# Antibody Fv variants against a Bifidobacterium antibiotic biosynthesis monooxygenase

The target is an antibiotic biosynthesis monooxygenase from Bifidobacterium.

Target sequence: MQVIYATVHVKDENKTEFVRIMTELVTKSAAEPGCAGYNLLQREDDPNEFAFVEFWPTEEAHTAHCDTEHFQTLFPQACALIEGEVEGIISNVLV

Starting Fv, numbered sequentially along each chain: VH: QVQLVQSGAEVKKPGASVKVSCKASGYTFTDYTMNWMRQAPGQGLEWMGWILIGYGITKYADKFQGRVTFTLDTSISTAYMELSRLRSDDTAVYYCARSTPNYTAPIDYWGQGTLVTVSS VL: DVVMTQSPLSLPVTLGQPASISCRSSQSLVSLYSKNALHWYLQKPGQSPQLLIYKISNRASGVPDRFSGSGSGTDFTLKISRVEAEDVGVYYCMQNEYVPYTFGQGTKLEIK

The predicted pose of the binder on its target:
């Protein structure tokens, strides 16, 4: 089980559009047969910071996700609305 | 057919600014990213930044931050790159080139290039 | 910045013989969402660069199958199985996983 935890910062003026795009991306990604979980999180004490938490049973499932039409078209649109770069890590579930 | 047609060669003095135009045809201009590169005489390629045309959002290489500005006129499918406070080492051929907005998409079509010469 | 290092910088080749160009990145191009943000360009004499290979191994439209790309991580290779006269020019690798996008210094292929 591969877990991705990635953070982004989104200015106030871009938050509504960012959440709209990400809602579609999350919805379509969660419907992938290879997806075990996909959520957009908003930090409680900094509402301009968001995180993606993604659960992929295999590396192949995550690779397939990155090749989907919905990822390929929606993720760049979301990235256009963030400050800086997406930052995060890939981990394996131990327990 | 996809075409990117750039403005003609320019000669500038140090301290001046230059604005290069890039007119796109053969595709939906606002659906794409426009990249800008330059190539000094006898040298390799250097990426300057991009503009995500539909959003007007820019990313500049740190080296050019504060001196370069990308702008658009979507009514005529034209992108612009303006470089200010020119130095002799800014002498180069400047290219516009598009990419799809897809993640890590290649830069696929290039303009013909615009020679900018900066001389005292 | 990710430094892209090409080898060799000058590549004289006999017509009909194979050629190989190496590209090495100063850090891995394996990231959260991509492993393949490495592309090859050919700049023929007096021309703009043109896309040759994208995402490591995919040939651009109209590129002959004598061109192939391979590699992963930090090490990438462009191969020409049989060099033709029209292959003369400067070959660049480019990464766009990390900002700023960076090019290799170029490999000049010429017929000897």
């Amino acid at each position: 089980m591969q877990v991705i935890y990635a953070t982004v910062h989104v200015k106030d003026e871009n938050k509504t559009e960012f959440v709209r795009i990400m809602t579609e991306l999350v919805t379509k990604s969660a419907a992938e047969p290879g997806c075990a979980g996909y959520n957009l999180l908003q930090r409680e004490d900094d509402p301009n910071e968001f995180a993606f938490v993604e659960f992929w049973p295999t590396e192949e499932a995550h690779t397939a996700h990155c090749d989907t039409e919905h990822f390929q078209t929606l993720f760049p649109q979301a990235c256009a609305l963030i400050e800086g770069e997406v930052e995060g890590i890939i981990s394996n579930v131990l327990v | 057919q996809v075409q990117l047609v750039q403005s003609g060669a320019e000669v500038k003095k140090p301290g001046a600014s230059v604005k290069v135009s890039c007119k796109a045809s053969g595709y939906t201009f606002t659906d794409y990213t426009m990249n800008w590169m330059r190539q000094a005489p006898g040298q390799g390629l250097e990426w300057m930044g991009w503009i995500l045309i539909g959003y007007g959002i820019t990313k500049y290489a740190d080296k050019f931050q504060g001196r370069v500005t990308f702008t658009l006129d979507t009514s005529i499918s034209t992108a612009y790159m303006e470089l200010s406070r020119l130095r002799s080492d800014d002498t180069a051929v400047y290219y516009c080139a598009r990419s799809t907005p897809n993640y890590t998409a290649p830069i696929d079509y290039w303009g013909q290039g615009t020679l900018v010469t900066v001389s005292s | 910045d990710v430094v892209m290092t090409q080898s060799p910088l000058s590549l004289p080749v006999t017509l009909g013989q194979p050629a190989s160009i190496s590209c090495r990145s100063s850090q891995s191009l394996v990231s959260l969402y991509s492993k393949n943000a490495l592309h090859w360009y050919l700049q023929k004499p007096g021309q703009s660069p043109q896309l040759l290979i994208y995402k490591i191994s995919n040939r651009a439209s109209g590129v002959p199958d004598r061109f192939s790309g391979s590699g992963s991580g930090t090490d990438f290779t462009l191969k020409i199985s049989r060099v033709e006269a029209e292959d003369v020019g400067v070959y660049y690798c480019m990464q766009n996983e990390y900002v700023p996008y960076t090019f290799g210094q170029g490999t000049k292929l010429e017929i000897k």

All structures and binding outcomes here are predictions, with no experimental measurement behind them.

## Trial 1. Heavy Y103F

Heavy Y103F, in CDR-H3, scores below the starting design, which remains the baseline. The tyrosine rests against a hydrophobic helical patch formed by target F71, F75 and P76, whereas the phenylalanine variant cannot be placed reliably. Only the hydroxyl is removed, which suggests that it matters, although the contacts do not show why.

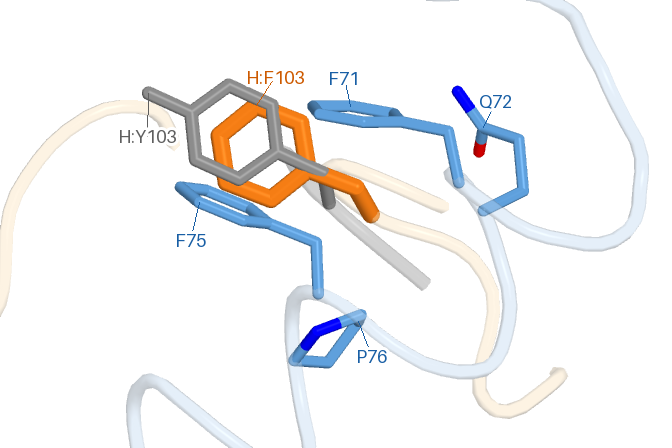
Heavy Y103F near target F71, F75 and P76, with the old side chain gray, the new one orange and target residues blue. Here and below, any dashes link polar atoms that lie close in one sampled model; the text counts only contacts that most of the models share.

## Trial 2. Heavy N102S and light S31Y

With heavy N102S and light S31Y, computed binding is essentially unchanged, and neither edit is kept. In CDR-H3, the asparagine packs against target Q72, while the shorter serine only grazes target Q72 and P76. In CDR-L1, light 31 goes from having no stable contact to hydrogen-bonding with the target G88 backbone, but neighboring light L32 loses target I90. Gains and losses may cancel.

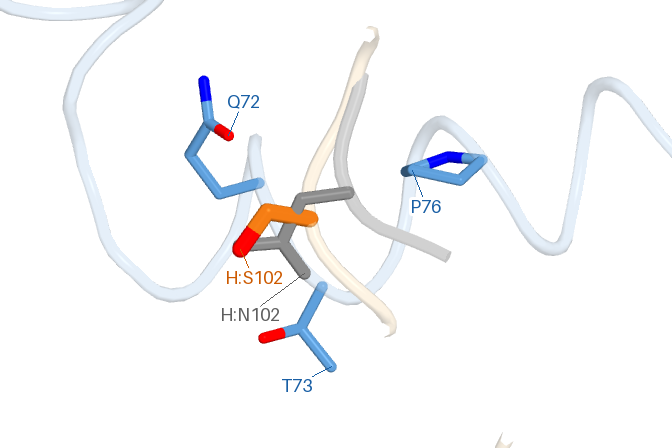
Heavy N102S beside target Q72, T73 and P76.

## Trial 3. Heavy Y55L and heavy N102P

The pair heavy Y55L and N102P is disfavored by the calculation and is dropped. In the baseline, heavy Y55 of CDR-H2 lies against target Q77, and heavy N102 against target Q72. The variant has no dependable pose. Proline may distort CDR-H3 by restricting its backbone, but either edit could be responsible.

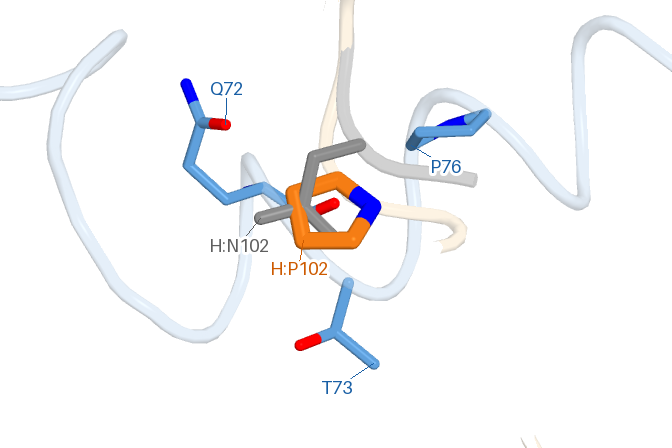
Heavy N102P with target Q72, T73 and P76.

## Trial 4. Heavy N102K

Heavy N102K scores above the baseline and is carried forward. Like the asparagine, the lysine contacts target Q72, but it also lies along target T73 and forms a salt bridge with target E69. The gain plausibly comes from a long side chain that delivers a positive charge to this acidic helix residue.

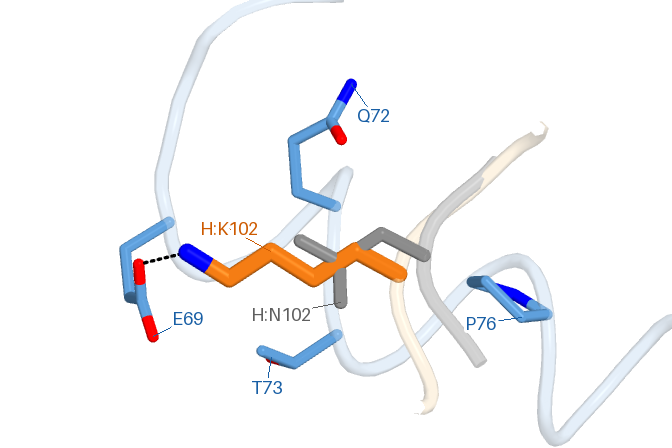
Heavy N102K alongside target E69, Q72, T73 and P76.

## Trial 5. Heavy Y103D and light V99N

When heavy Y103D is combined with light V99N, computed binding goes down, so the baseline stands. The aspartate retains the backbone hydrogen bond with target Q72 and contact with target F71 and F75, but loses target P76. Light 99, in CDR-L3, only brushes target E85 before and after. A carboxylate against aromatic rings is the likelier cost, though the edits are not separated.

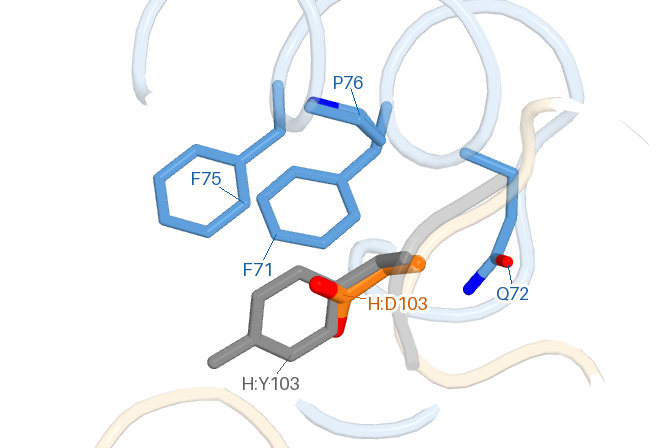
Heavy Y103D with target F71, Q72, F75 and P76.

## Trial 6. Heavy Y103V

Heavy Y103V is inferior by the score and is not retained. Valine still touches target F71, F75 and P76 and keeps the backbone bond with target Q72, while light L32 loses target I89. A small branched side chain probably covers the patch less fully than tyrosine. Since phenylalanine also scores lower, hydrophobicity alone seems insufficient.

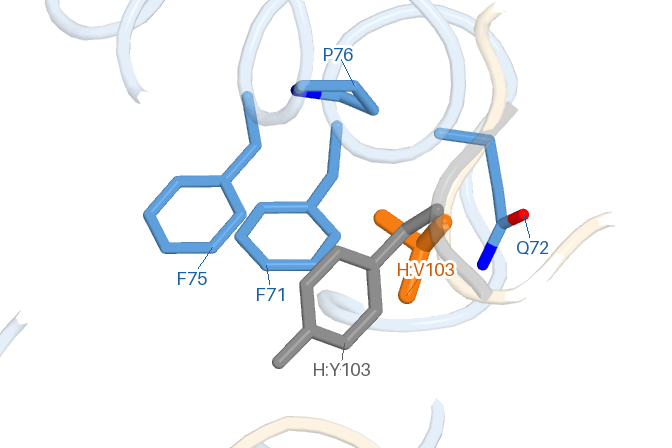
Heavy Y103V near target F71, Q72, F75 and P76.

## Trial 7. Light L32I

Light L32I scores level with the baseline, and leucine stays. From CDR-L1, leucine lies on a target strand at G88, I89 and I90. Isoleucine trades target I89 for target I4, suggesting that this nonpolar surface accepts either shape of a medium-sized aliphatic side chain.

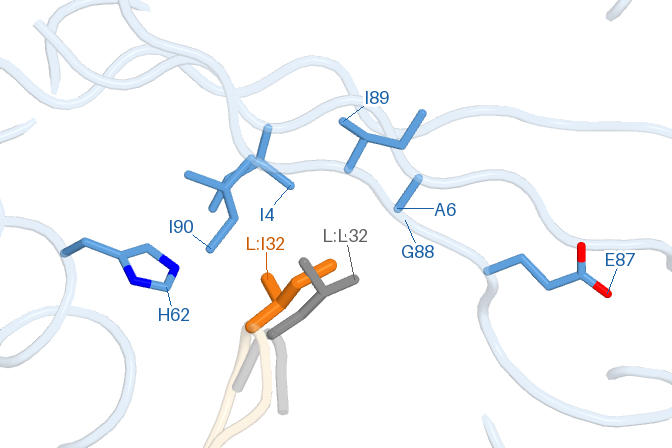
Light L32I among target I4, G88, I89 and I90.

## Trial 8. Light L32N

Light L32N scores far below the baseline and is discarded. Leucine covers target G88, I89 and I90, but with asparagine no reliable complex is predicted. The two residues are similar in size, so the likely problem is a polar amide facing a surface of isoleucines.

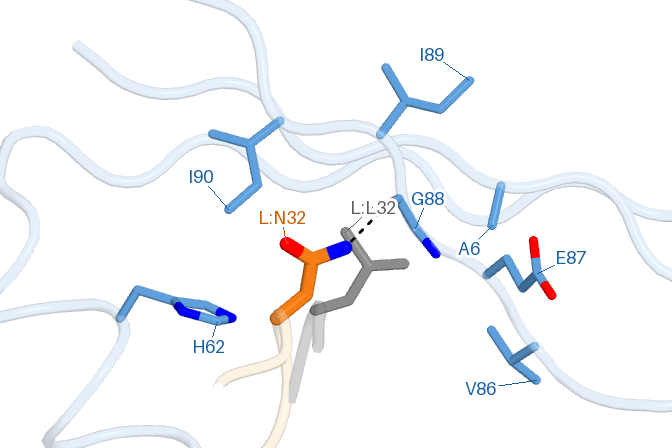
Light L32N beside target G88, I89 and I90.

## Trial 9. Heavy Y55N and heavy P101L

Together, heavy Y55N and P101L leave computed binding about the same, and the baseline is retained. Asparagine preserves the hydrogen bond that tyrosine makes to target Q77 in this baseline, without the ring's packing. Heavy 101, in CDR-H3, skims target Q72, T73 and P76 as either residue. Light V99 gains a backbone hydrogen bond to target E85, which may offset the lost packing.

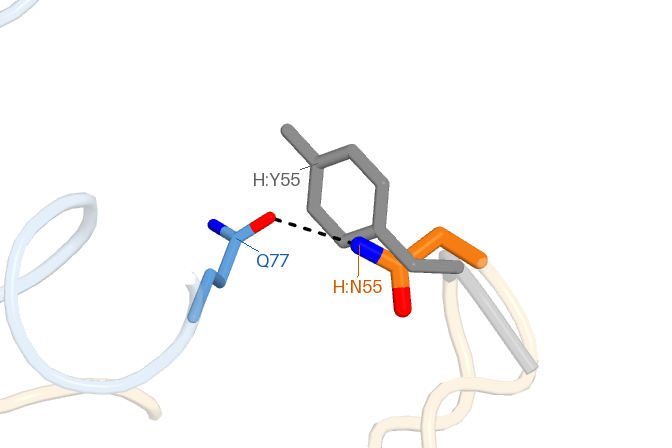
Heavy Y55N near target Q77, with the old binder superimposed on the new pose.

## Trial 10. Light Y33W

For light Y33W, the calculation shows no clear preference, and tyrosine stays. This CDR-L1 tyrosine hydrogen-bonds to target E54 and sits against target C66, F71 and F75. Tryptophan keeps both phenylalanines and reaches target V86, giving up target E54 and C66. Added nonpolar contact may compensate for the missing bond.

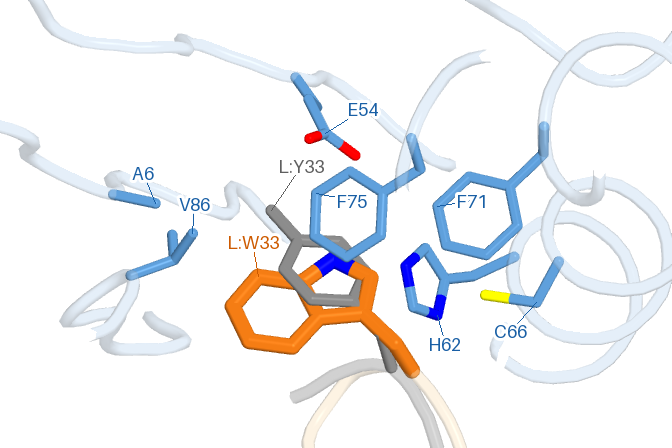
Light Y33W among target E54, C66, F71, F75 and V86.

## Trial 11. Heavy L52N and heavy T58I

With heavy L52N and T58I, both in CDR-H2, computed binding goes up, and this variant becomes the baseline. Heavy 52 switches from packing against target A80 to packing and hydrogen-bonding with target Q77, a suitable partner for an amide. Heavy 58, previously without a stable contact, now just reaches target A80.

Nearby, heavy I57 moves from target A80 to target I21 and Q77, heavy K59 takes up target A80, and heavy Y55 loses its hydrogen bond to target Q77. The gain may reflect a reseating of the loop and cannot be assigned to one edit.

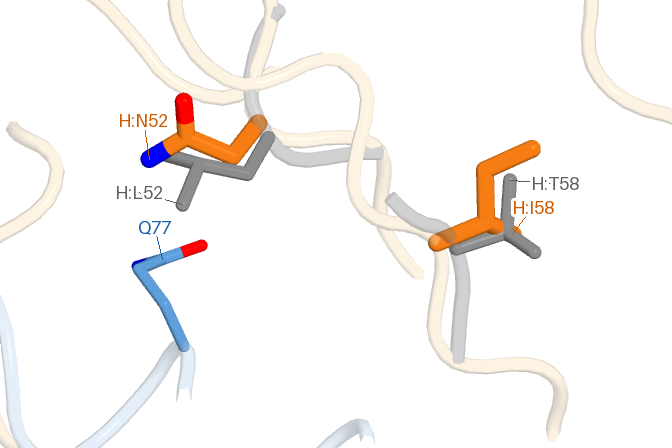
Heavy L52N and T58I with target Q77, the old binder overlaid on the new pose.

## Trial 12. Heavy P101L and light L32F

The combination of heavy P101L and light L32F is strongly disfavored by the calculation and is set aside. Heavy 101 remains at the margin of the interface. Phenylalanine keeps the leucine's contacts with target G88 and I90 and adds target I4, while heavy Y55 loses target I21. These contacts do not explain so large a drop. Because heavy P101L is tolerated in trial 9, crowding by the ring is a reasonable but untested explanation.

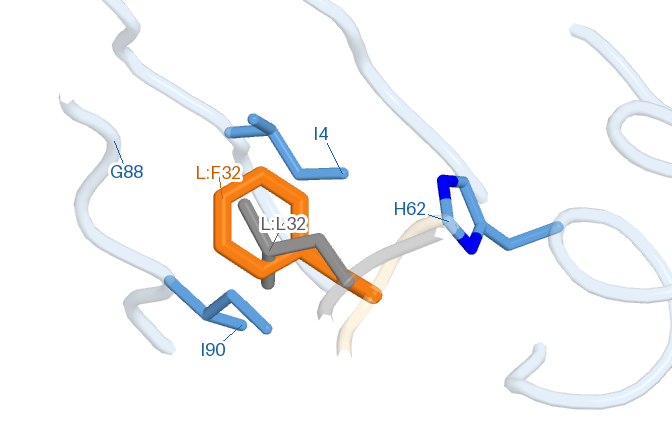
Light L32F near target I4, H62, G88 and I90.

## Trial 13. Heavy W50F

Heavy W50F, in CDR-H2, roughly ties with the baseline and is not adopted. Both aromatic residues rest on target A80, so the smaller ring appears sufficient to cover that methyl group. Hydrogen bonds gained elsewhere, from heavy K59 to the target I82 backbone and from light Y33 to target E54, bring no net advantage.

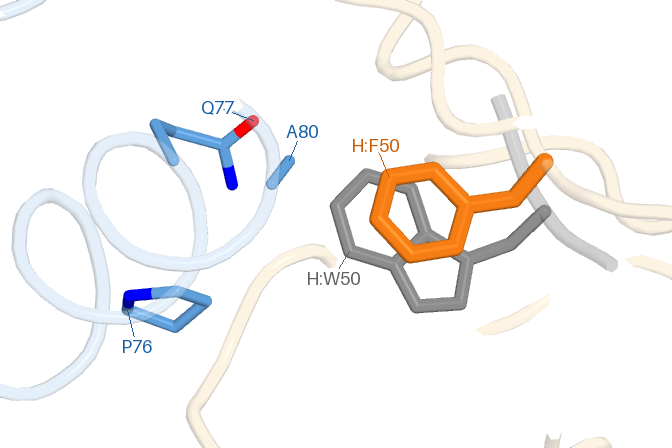
Heavy W50F beside target P76, Q77 and A80.

## Trial 14. Heavy Y55T and light E97L

Heavy Y55T with light E97L is superior by the score, and both edits enter the baseline. Tyrosine lies against target I21, L74 and Q77, whereas threonine only grazes target Q77, and heavy N52 loses its hydrogen bond and packing there. Light 97, in CDR-L3, has no stable target contact in either form, but its neighbors now engage target E85: light Y98 by packing and light V99 by a backbone hydrogen bond.

Removing a negative charge may ease this loop's approach to target E85. Neither edit is tested alone, however, and their own contacts do not account for the gain.

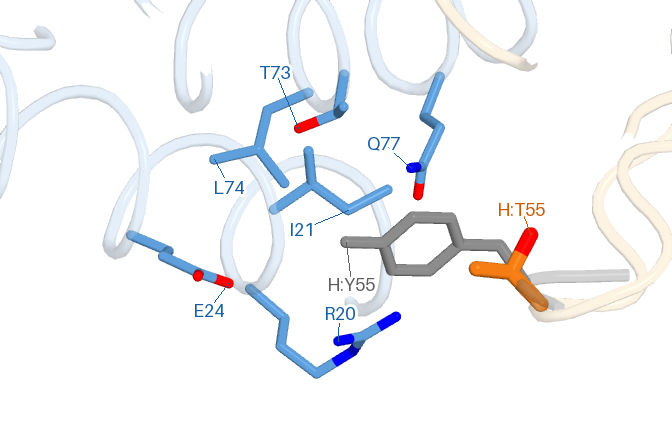
Heavy Y55T with target I21, L74 and Q77.

## Trial 15. Heavy W50V and heavy N52H

After heavy W50V and N52H, computed binding holds steady, and neither edit is kept. Valine gives up the tryptophan's contact with target A80. Histidine settles against target P76 and Q77, where asparagine only brushes the latter, and heavy T55 gains a hydrogen bond to target Q77. CDR-H2 seems to recover at one position what it loses at another.

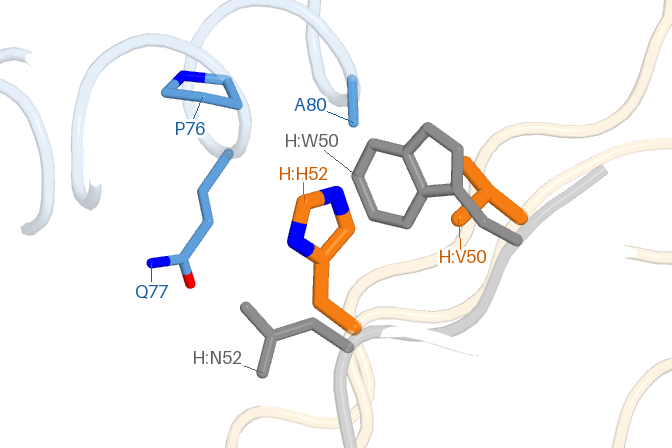
Heavy N52H and W50V near target P76, Q77 and A80.

## Final design and target preferences

The best design is that of trial 14, which scores far above the start and has a confidently predicted interface. It carries heavy L52N, Y55T, T58I and N102K, and light E97L.

Final sequence: VH: QVQLVQSGAEVKKPGASVKVSCKASGYTFTDYTMNWMRQAPGQGLEWMGWINIGTGIIKYADKFQGRVTFTLDTSISTAYMELSRLRSDDTAVYYCARSTPKYTAPIDYWGQGTLVTVSS VL: DVVMTQSPLSLPVTLGQPASISCRSSQSLVSLYSKNALHWYLQKPGQSPQLLIYKISNRASGVPDRFSGSGSGTDFTLKISRVEAEDVGVYYCMQNLYVPYTFGQGTKLEIK

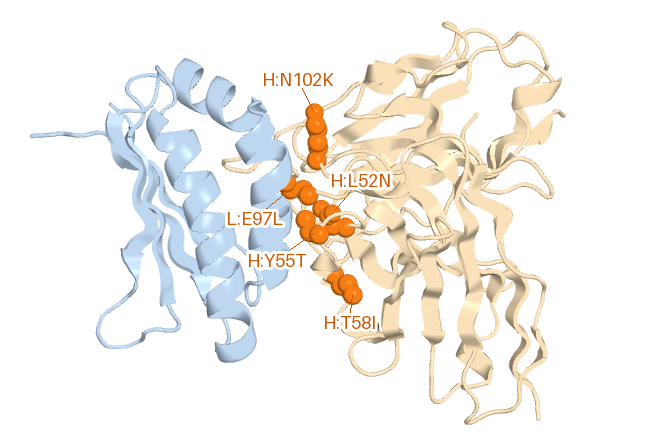
The final complex, with the target pale blue, the binder pale orange and side chains that differ from the start as orange spheres.

The predictions favor aromatic cover of target F71 and F75, supplied by tyrosine at heavy 103 and by tyrosine or tryptophan at light 33. They favor leucine or isoleucine at light 32, against target G88 and I90, and lysine at heavy 102, paired with target E69. That lysine is the only gain traced to a single edit.

Around this core, heavy W50 and K59 meet target A80, heavy I57 meets target E17 and Q77, and light Y98 and V99 engage target E85. CDR-H2 tolerates varied side chains. Heavy N52 with I58, and heavy T55 with light L97, are favored as pairs.

By the same predictions, the choices to avoid are phenylalanine or valine at heavy 103 and, especially, polar asparagine at light 32. Aspartate at heavy 103, proline at heavy 102 and bulky phenylalanine at light 32 are also suspect, although each is tested only alongside another edit.